The target is the Halobacterial output domain-containing protein from Halopelagius, possibly a single domain of it: MNSPNENSNYRPSVAVVEHVAEHLDSDPLALKPLSNAIDPDVLDTFAETGSVAPDSELRFSYLGCDVVVFGDGRVQLSQADDAGDSSDRDE

The starting antibody Fv, numbered sequentially along each chain, was: VH: EVQLQQSGAELVKPGASVKISCKASGYDFTNYQMNWVKQSRGKSLEWIGYILPLIDFTNYNQRFKGKATLTVDKSSSTAYIQLNSLTSEDSAVYYCARSRYDATSGMDYWGQGTSVTVSS VL: DIVMTQTTSSLSASLGDRVTISCRASQDVDNYLNWYQQKPDGTVKLLLYYASRLASGVPSRFSGSGSGTDYSLTISNLEPEDIATYYCQQSDYRPLTFGGGTKLEIK

A model of the two together, with the target as the first chain:
Amino acid sequence: MNSPNENSNYRPSVAVVEHVAEHLDSDPLALKPLSNAIDPDVLDTFAETGSVAPDSELRFSYLGCDVVVFGDGRVQLSQADDAGDSSDRDE
Amino acid sequence: EVQLQQSGAELVKPGASVKISCKASGYDFTNYQMNWVKQSRGKSLEWIGYILPLIDFTNYNQRFKGKATLTVDKSSSTAYIQLNSLTSEDSAVYYCARSRYDATSGMDYWGQGTSVTVSS
Amino acid sequence: DIVMTQTTSSLSASLGDRVTISCRASQDVDNYLNWYQQKPDGTVKLLLYYASRLASGVPSRFSGSGSGTDYSLTISNLEPEDIATYYCQQSDYRPLTFGGGTKLEIK
Repeated sequence: MNSPNENSNYRPSVAVVEHVAEHLDSDPLALKPLSNAIDPDVLDTFAETGSVAPDSELRFSYLGCDVVVFGDGRVQLSQADDAGDSSDRDE
Repeated sequence: EVQLQQSGAELVKPGASVKISCKASGYDFTNYQMNWVKQSRGKSLEWIGYILPLIDFTNYNQRFKGKATLTVDKSSSTAYIQLNSLTSEDSAVYYCARSRYDATSGMDYWGQGTSVTVSS
Repeated sequence: DIVMTQTTSSLSASLGDRVTISCRASQDVDNYLNWYQQKPDGTVKLLLYYASRLASGVPSRFSGSGSGTDYSLTISNLEPEDIATYYCQQSDYRPLTFGGGTKLEIK
């Protein structure tokens, strides 16, 4: 297990919700469900040990945040300009 | 340019199987979901499921579990649907359709459709 | 399953008209609602996604509105190429589900 921690109960789908809630200064339970943005099972399968290379990237938008999930289970939120207007994306 | 080119029409007997191909070009095949959609008699559309080529992840409409099997060949950028134990209810046009992982996106490019006719 | 209902199955209008096609979801789909155009030859094109966002290459005479359970597609200034069947589709819950379609004819 080479994710950001060695926790066998770690799920990237949960980590995404927690990171976005922290970024928005909100209760994770008050956020719209992650399933509205991406299949949580895709995230958790993507980050399973041996599924893809550890630095492989899966990118999506959730609640105005640009989210990156890595093959080793790390979660990052990227630049705020996507977060400012998710409903009016040019691309 | 994004293109999805499907294999040609199939005329088959009840109980047979058929495999339809959808060859993708003009984009990174592994980074998009490939959906399959059934249209009976040109009236209603039914989502069969999707496959994500990057990790061979499949998600099926429960109604099609056991009927349909979704696969990909990443080296040829081709998605497949296999339909088993065909009956007259399986006669339809079958579409492949690309989508992003992002649920805010639609199925933004569609194949031309493949007609399957099951007749005795 | 979320049932998507398009109560108008067919509709006739004149060139230059403005038409509105309705779609109702059996539960709130939170704007995860797409619209597709299927031409008579069977080709399918995404028109709108996320209720109101215009897909690439789609003319601005197409627009979408609505929220919750009630959504609409509006086509202004009808043109001959708009002869098609229009489908709504929700992507909030699996399985993804489509409306029954609204066939548009130009008289």

All structures and binding effects here were computed rather than measured, and they may be mistaken.

The first mutant, heavy N59K + T104P, was predicted to bind far more tightly than the start, which could not be placed reliably on the target. Heavy K59, in CDR-H2, formed salt bridges with target D39 and D41, while heavy P104, in CDR-H3, only grazed target N36. A positive charge beside acidic residues offered a plausible explanation, although the edits were not tested apart. This mutant became the incumbent, the base for further edits.

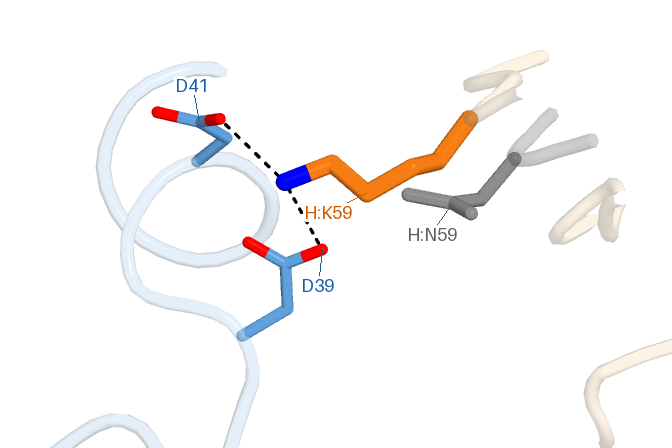
Heavy N59K with target D39 and D41, showing the old side chain in gray, the new in orange and target residues in blue. Dashes in these pictures mark polar contacts in a single prediction; the text goes by what most predictions agree on, which may be fewer bonds.

With heavy I55E + F57Y, both in CDR-H2, predicted affinity was much lower. Heavy I55 had rested against target V42, T45 and F46, and heavy F57 against target D41, V42 and T45. The mutant had no dependable pose, perhaps because a carboxylate is costly to bury on that largely nonpolar helical surface. The incumbent stayed.

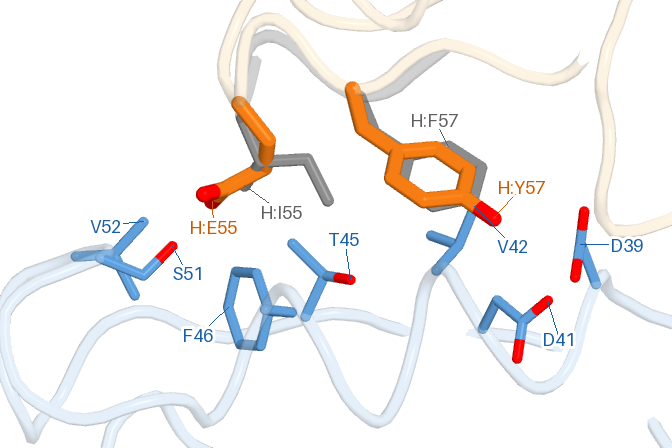
Heavy I55E + F57Y laid onto the earlier pose, with target D41, V42, T45 and F46.

Heavy Y50F + P104L was predicted to weaken binding and was dropped. Without its hydroxyl, heavy 50 in CDR-H2 traded a hydrogen bond to target D39 for contact with target V42. Heavy L104 brushed target S61 and S86 instead of N36. Heavy A103 gained a main-chain hydrogen bond with target A37, apparently too little compensation.

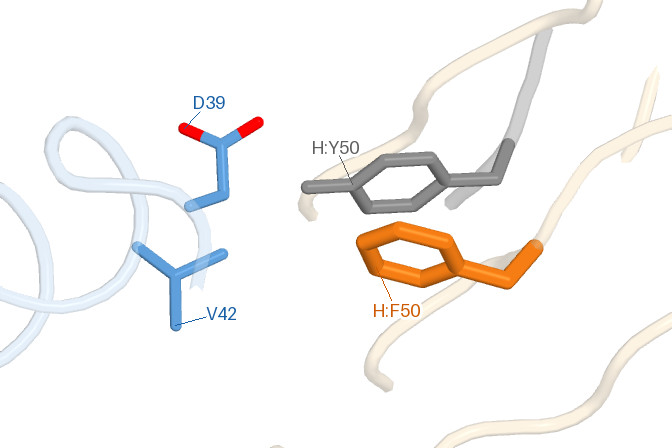
Heavy Y50F with target D39 and V42.

For heavy K59I + Y101N + A103P + light Y32F, the modelled interaction got much weaker, and the incumbent stood. The edits removed the lysine's charge and the heavy Y101 ring that had lain against target I38 and L58. Heavy A103 had skimmed target A37, and light Y32, in CDR-L1, had met target N36. No reliable pose remained, and the blame could not be apportioned.

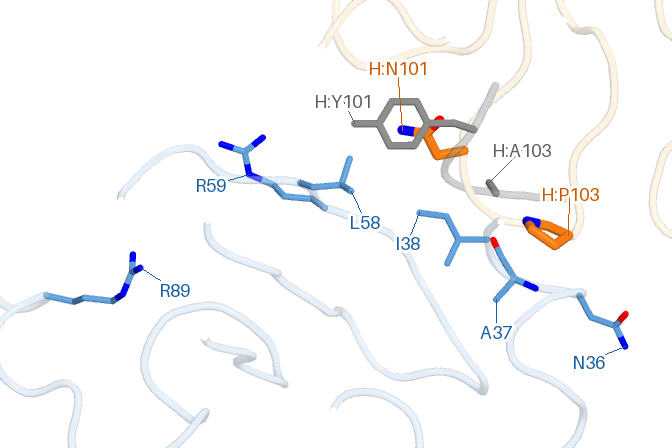
Heavy Y101N + A103P with target A37, I38, L58 and R59.

Heavy Y32F + P104E was predicted to impair binding severely and was discarded. Heavy 32, in CDR-H1, lost a glancing contact with target E91, and heavy 104 now grazed target S61 rather than N36. The pose shifted, parting heavy L52 from target V42, though heavy A103 gained a backbone bond with target A37. Such faint contacts at the edited sites did not explain so large a loss.

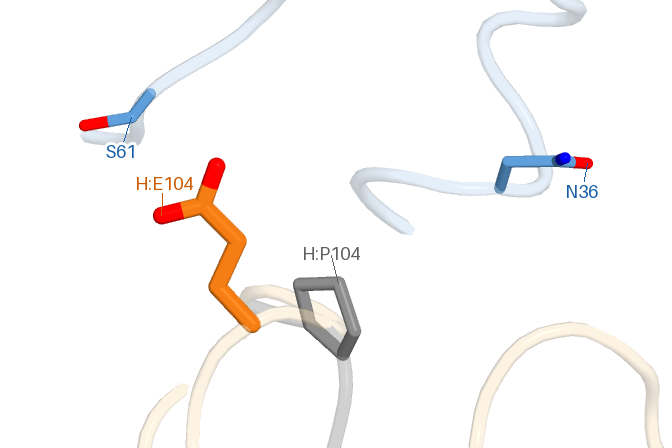
Heavy P104E with target N36 and S61.

Next came heavy I55Y + Y101H, which was predicted to bind far more weakly. The antibody sat differently: heavy Y55 hydrogen-bonded to the backbone of target S35, and heavy H101 met target R11, P40, D41 and D44. Both positions had left their hydrophobic partners, and the new, mostly polar contacts seemed a poor substitute. Neither edit was kept.

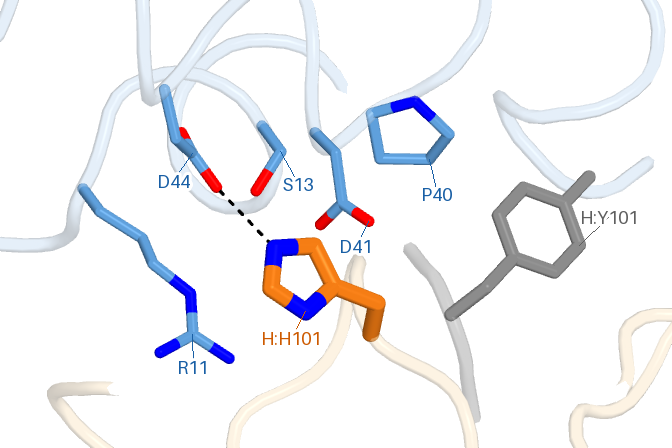
Heavy Y101H with target R11, P40, D41 and D44, the old binder laid onto the new pose.

Heavy Q33F + F57Y was predicted to improve binding. In CDR-H1, heavy Q33 had lacked a steady partner, whereas phenylalanine settled against target V42. Heavy Y57 retained the ring's contacts with target D41, V42 and T45, and added packing and a hydrogen bond at target D39. Either edit could have helped, and both entered the new incumbent. In hindsight, this pointed to heavy I55E as the likelier problem when it accompanied heavy F57Y.

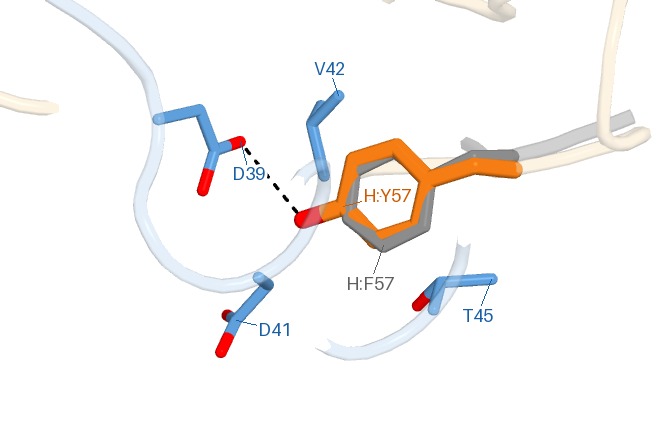
Heavy F57Y with target D39, D41, V42 and T45.

Heavy I55H + light Y32H gave much lower predicted affinity and was set aside. Light Y32 had leaned on target N36 and hydrogen-bonded to its backbone, while heavy I55 had covered target V42, T45 and F46. With the histidines, no trustworthy placement emerged. A polar ring probably suited the isoleucine's patch poorly, though the light edit may also have mattered.

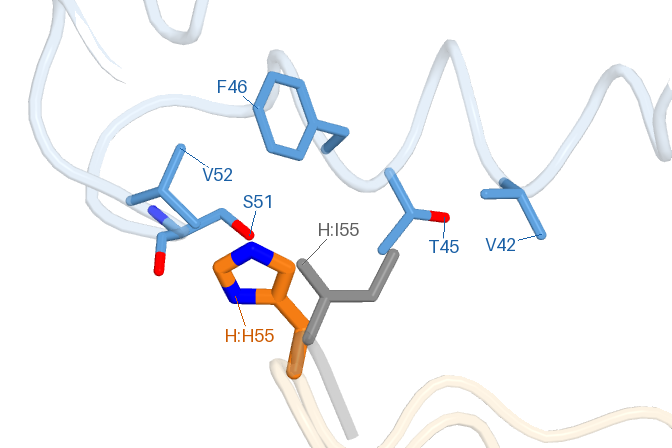
Heavy I55H laid onto the earlier pose, with target V42, T45 and F46.

With heavy L54W + A103F + light V29I + D92Y, the modelled interaction got stronger. In CDR-H2, heavy L54 had reached target F46, and the larger tryptophan spanned both F46 and L58. Heavy F103 turned a passing touch on target A37 into packing and a backbone-to-backbone hydrogen bond. Light Y92, in CDR-L3, likewise firmed up a marginal contact with target N36, while light 29 had no stable target partner before or after.

Elsewhere, heavy Y101 gained a hydrogen bond to the backbone of target R59, and light R94 came against target D39. Broader aromatic surfaces plausibly filled out the interface, but no single edit could be credited. All four passed into the incumbent.

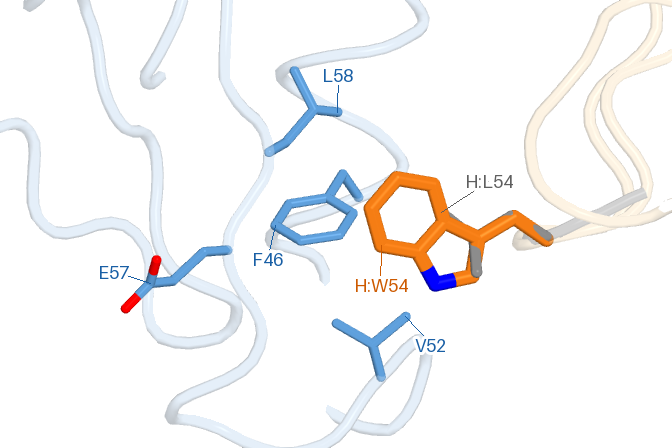
Heavy L54W with target F46, V52, E57 and L58.

Heavy K59N + Y101F + D102F + light Y32Q was predicted to bind more weakly, so the incumbent held. Heavy N59 offered a hydrogen bond to target D39 in place of the salt bridges. Heavy F101 still lay on target I38 and L58 but lost the bond to target R59. Light Q32 bonded to the backbone of target N36, where tyrosine had packed. There were gains, including closer contact between heavy F102 and target F60, but the lost polar interactions may have outweighed them.

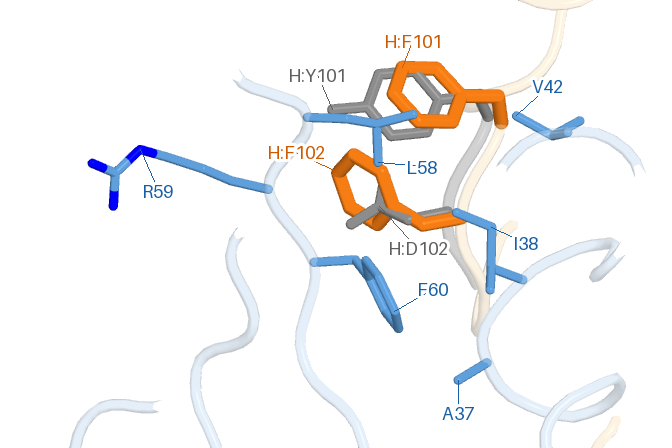
Heavy Y101F + D102F with target I38, L58, R59 and F60.

Heavy L52I + Y57K was predicted to weaken binding sharply and went no further. Both original CDR-H2 residues had touched target V42, and the tyrosine had also bonded to target D39. The mutant found no settled position. Despite the nearby acids, lysine may have been unable to replace the ring's flat surface, or isoleucine's branching may have fitted badly.

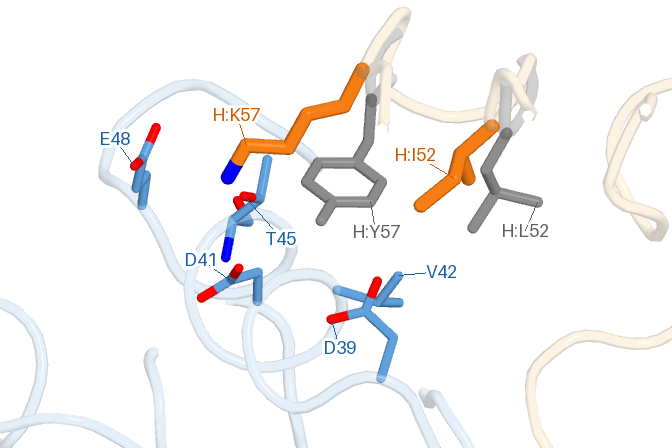
Heavy L52I + Y57K laid onto the earlier pose, with target D39, D41, V42 and T45.

For heavy F103R + light Y32R, predicted affinity was far lower, and the incumbent remained. Heavy R103 lost the backbone bond to target A37 and scarcely reached it, although light R32 kept contact with target N36 and bonded to its backbone. Target D39 switched its salt bridge from heavy K59 to light R94, and hydrogen bonds to target S35 and R59 disappeared. The arginines thus seemed to disturb contacts well beyond their own sites.

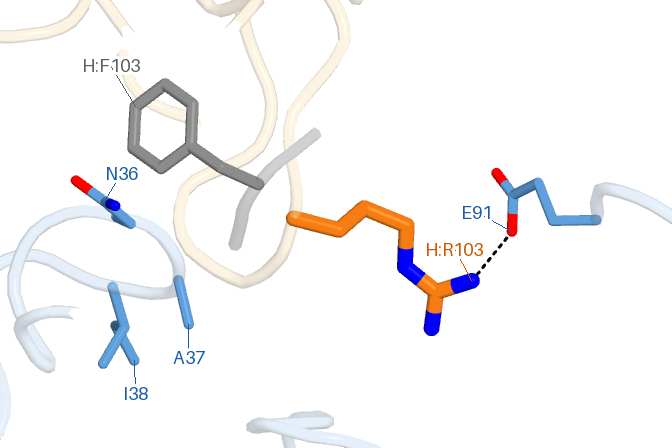
Heavy F103R with target N36, A37, I38 and E91.

Light Y32W + Y92A was predicted to impair binding and was not retained. Light W32 still rested on target N36, but the small light A92 only skimmed target S35 and N36. The pose moved: light D30 came against target K32, while heavy K59 lost its bridge to target D39 and heavy Y101 let go of target I38 and R59. The light Y92 ring, lying against target N36, may have helped hold the antibody in register.

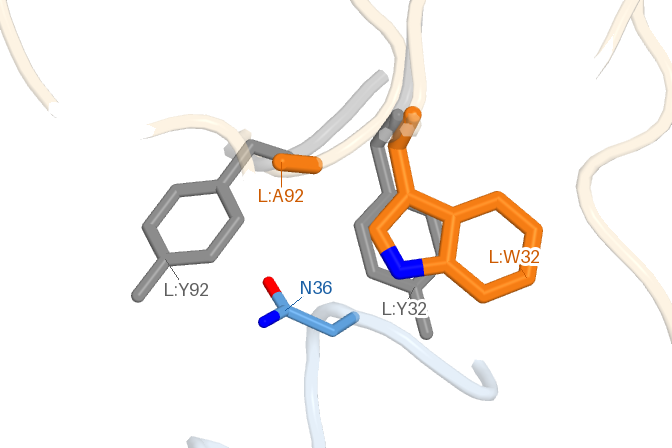
Light Y32W + Y92A with target N36, the old binder laid onto the new pose.

Under heavy F33S + light Y32L, the modelled interaction got far weaker, leaving the incumbent in place. The rings that had met target V42 and N36, respectively, were both gone, and the complex had no convincing arrangement. The smaller side chains presumably left gaps, though their effects could not be separated.

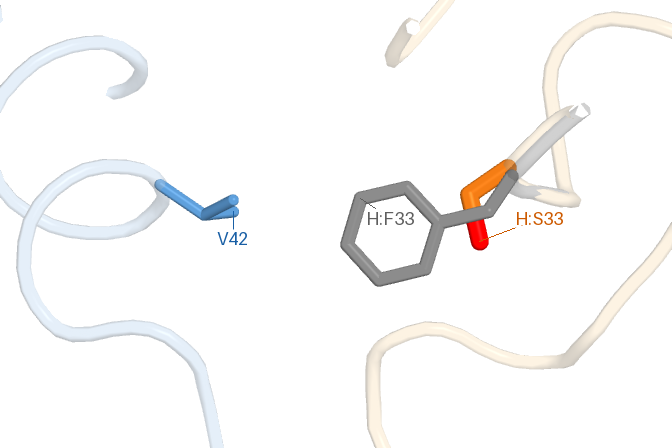
Heavy F33S laid onto the earlier pose, with target V42.

Heavy F33I + Y57K + K59H + light R94W was predicted to bind much more weakly and was rejected. It removed rings from around target V42, the lysine paired with target D39 and D41, and the CDR-L3 arginine that had bonded to the backbone of target S35. The pose became uncertain, plausibly because packing and charge pairing were disrupted together.

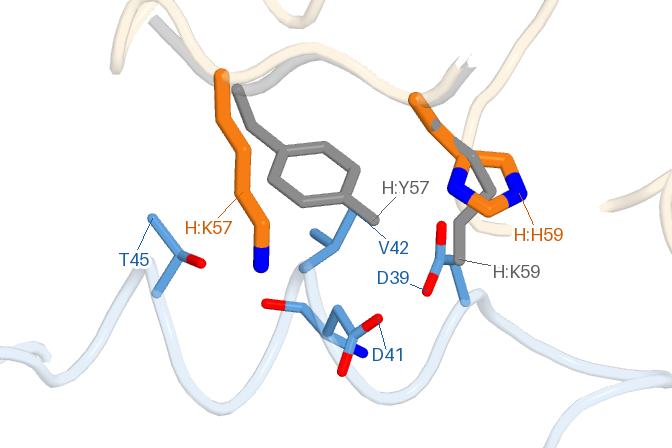
Heavy Y57K + K59H laid onto the earlier pose, with target D39, D41, V42 and T45.

Heavy L52M + K59V left predicted affinity much lower, and the incumbent was unchanged. Valine could not pair with target D39 and D41 as lysine had, and flexible methionine may have fitted target V42 less snugly than leucine. There was no reliable structure in which to check either idea.

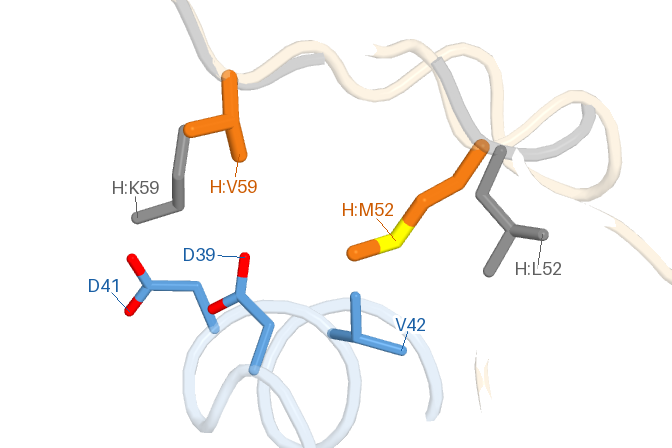
Heavy L52M + K59V laid onto the earlier pose, with target D39, D41 and V42.

Heavy Y57R + Y101L was predicted to weaken binding greatly and was dropped. Each tyrosine had combined packing with hydrogen bonding, heavy Y57 around target D39 and V42, and heavy Y101 at target I38, L58 and R59. Neither replacement offered a ring with a hydroxyl, which may explain why no clear pose emerged.

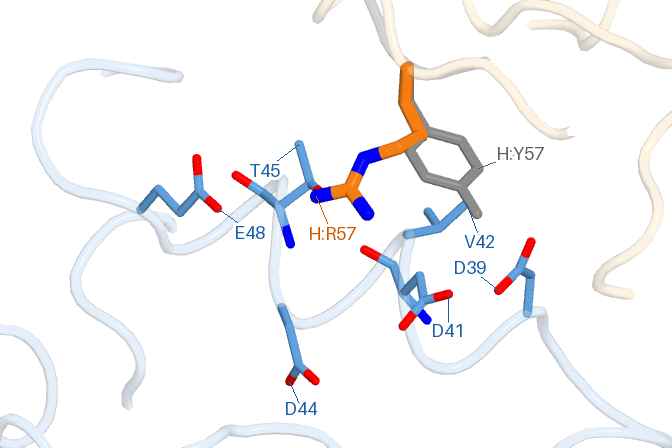
Heavy Y57R laid onto the earlier pose, with target D39, D41, V42 and T45.

The best design overall therefore carried heavy Q33F + L54W + F57Y + N59K + A103F + T104P and light V29I + D92Y. It had a confidently modelled interface and was predicted to bind far more tightly than the start.

Its sequence was: VH: EVQLQQSGAELVKPGASVKISCKASGYDFTNYFMNWVKQSRGKSLEWIGYILPWIDYTKYNQRFKGKATLTVDKSSSTAYIQLNSLTSEDSAVYYCARSRYDFPSGMDYWGQGTSVTVSS VL: DIVMTQTTSSLSASLGDRVTISCRASQDIDNYLNWYQQKPDGTVKLLLYYASRLASGVPSRFSGSGSGTDYSLTISNLEPEDIATYYCQQSYYRPLTFGGGTKLEIK

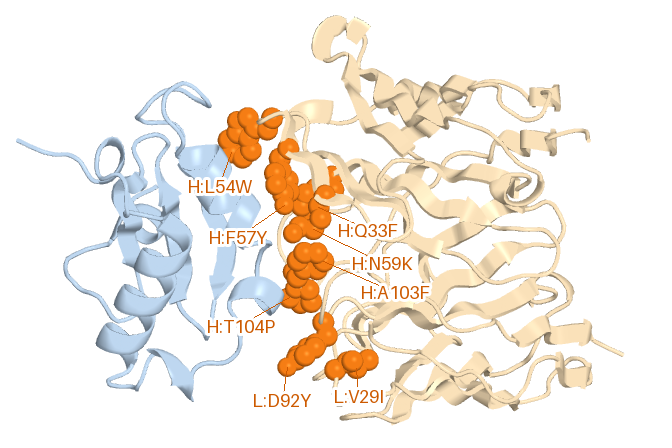
The whole final complex, with the target pale blue, the binder pale orange and side chains that differ from the start as orange spheres.

So what did this target want? The predictions favored hydrophobic cover for target V42, T45, F46 and L58, supplied by aromatic heavy F33 and W54 and aliphatic heavy L52 and I55. Beside that patch, they favored lysine at heavy 59 facing target D39 and D41, with tyrosines at heavy 50 and 57 bonding to target D39. In CDR-H3, they preferred tyrosine at heavy 101 for target I38, L58 and R59, and phenylalanine at heavy 103 for target A37. Light Y32 and Y92 supplied rings against target N36, supported by light R94 at target S35 and D39 and by a salt bridge from light D30 to target K32.

Because edits always came in groups, the warnings are inferences. The predictions argued against polar or charged side chains at heavy 55, against giving up the heavy 59 lysine, and against exchanging the interface's aromatic rings for small or positively charged residues, even next to the target's acids.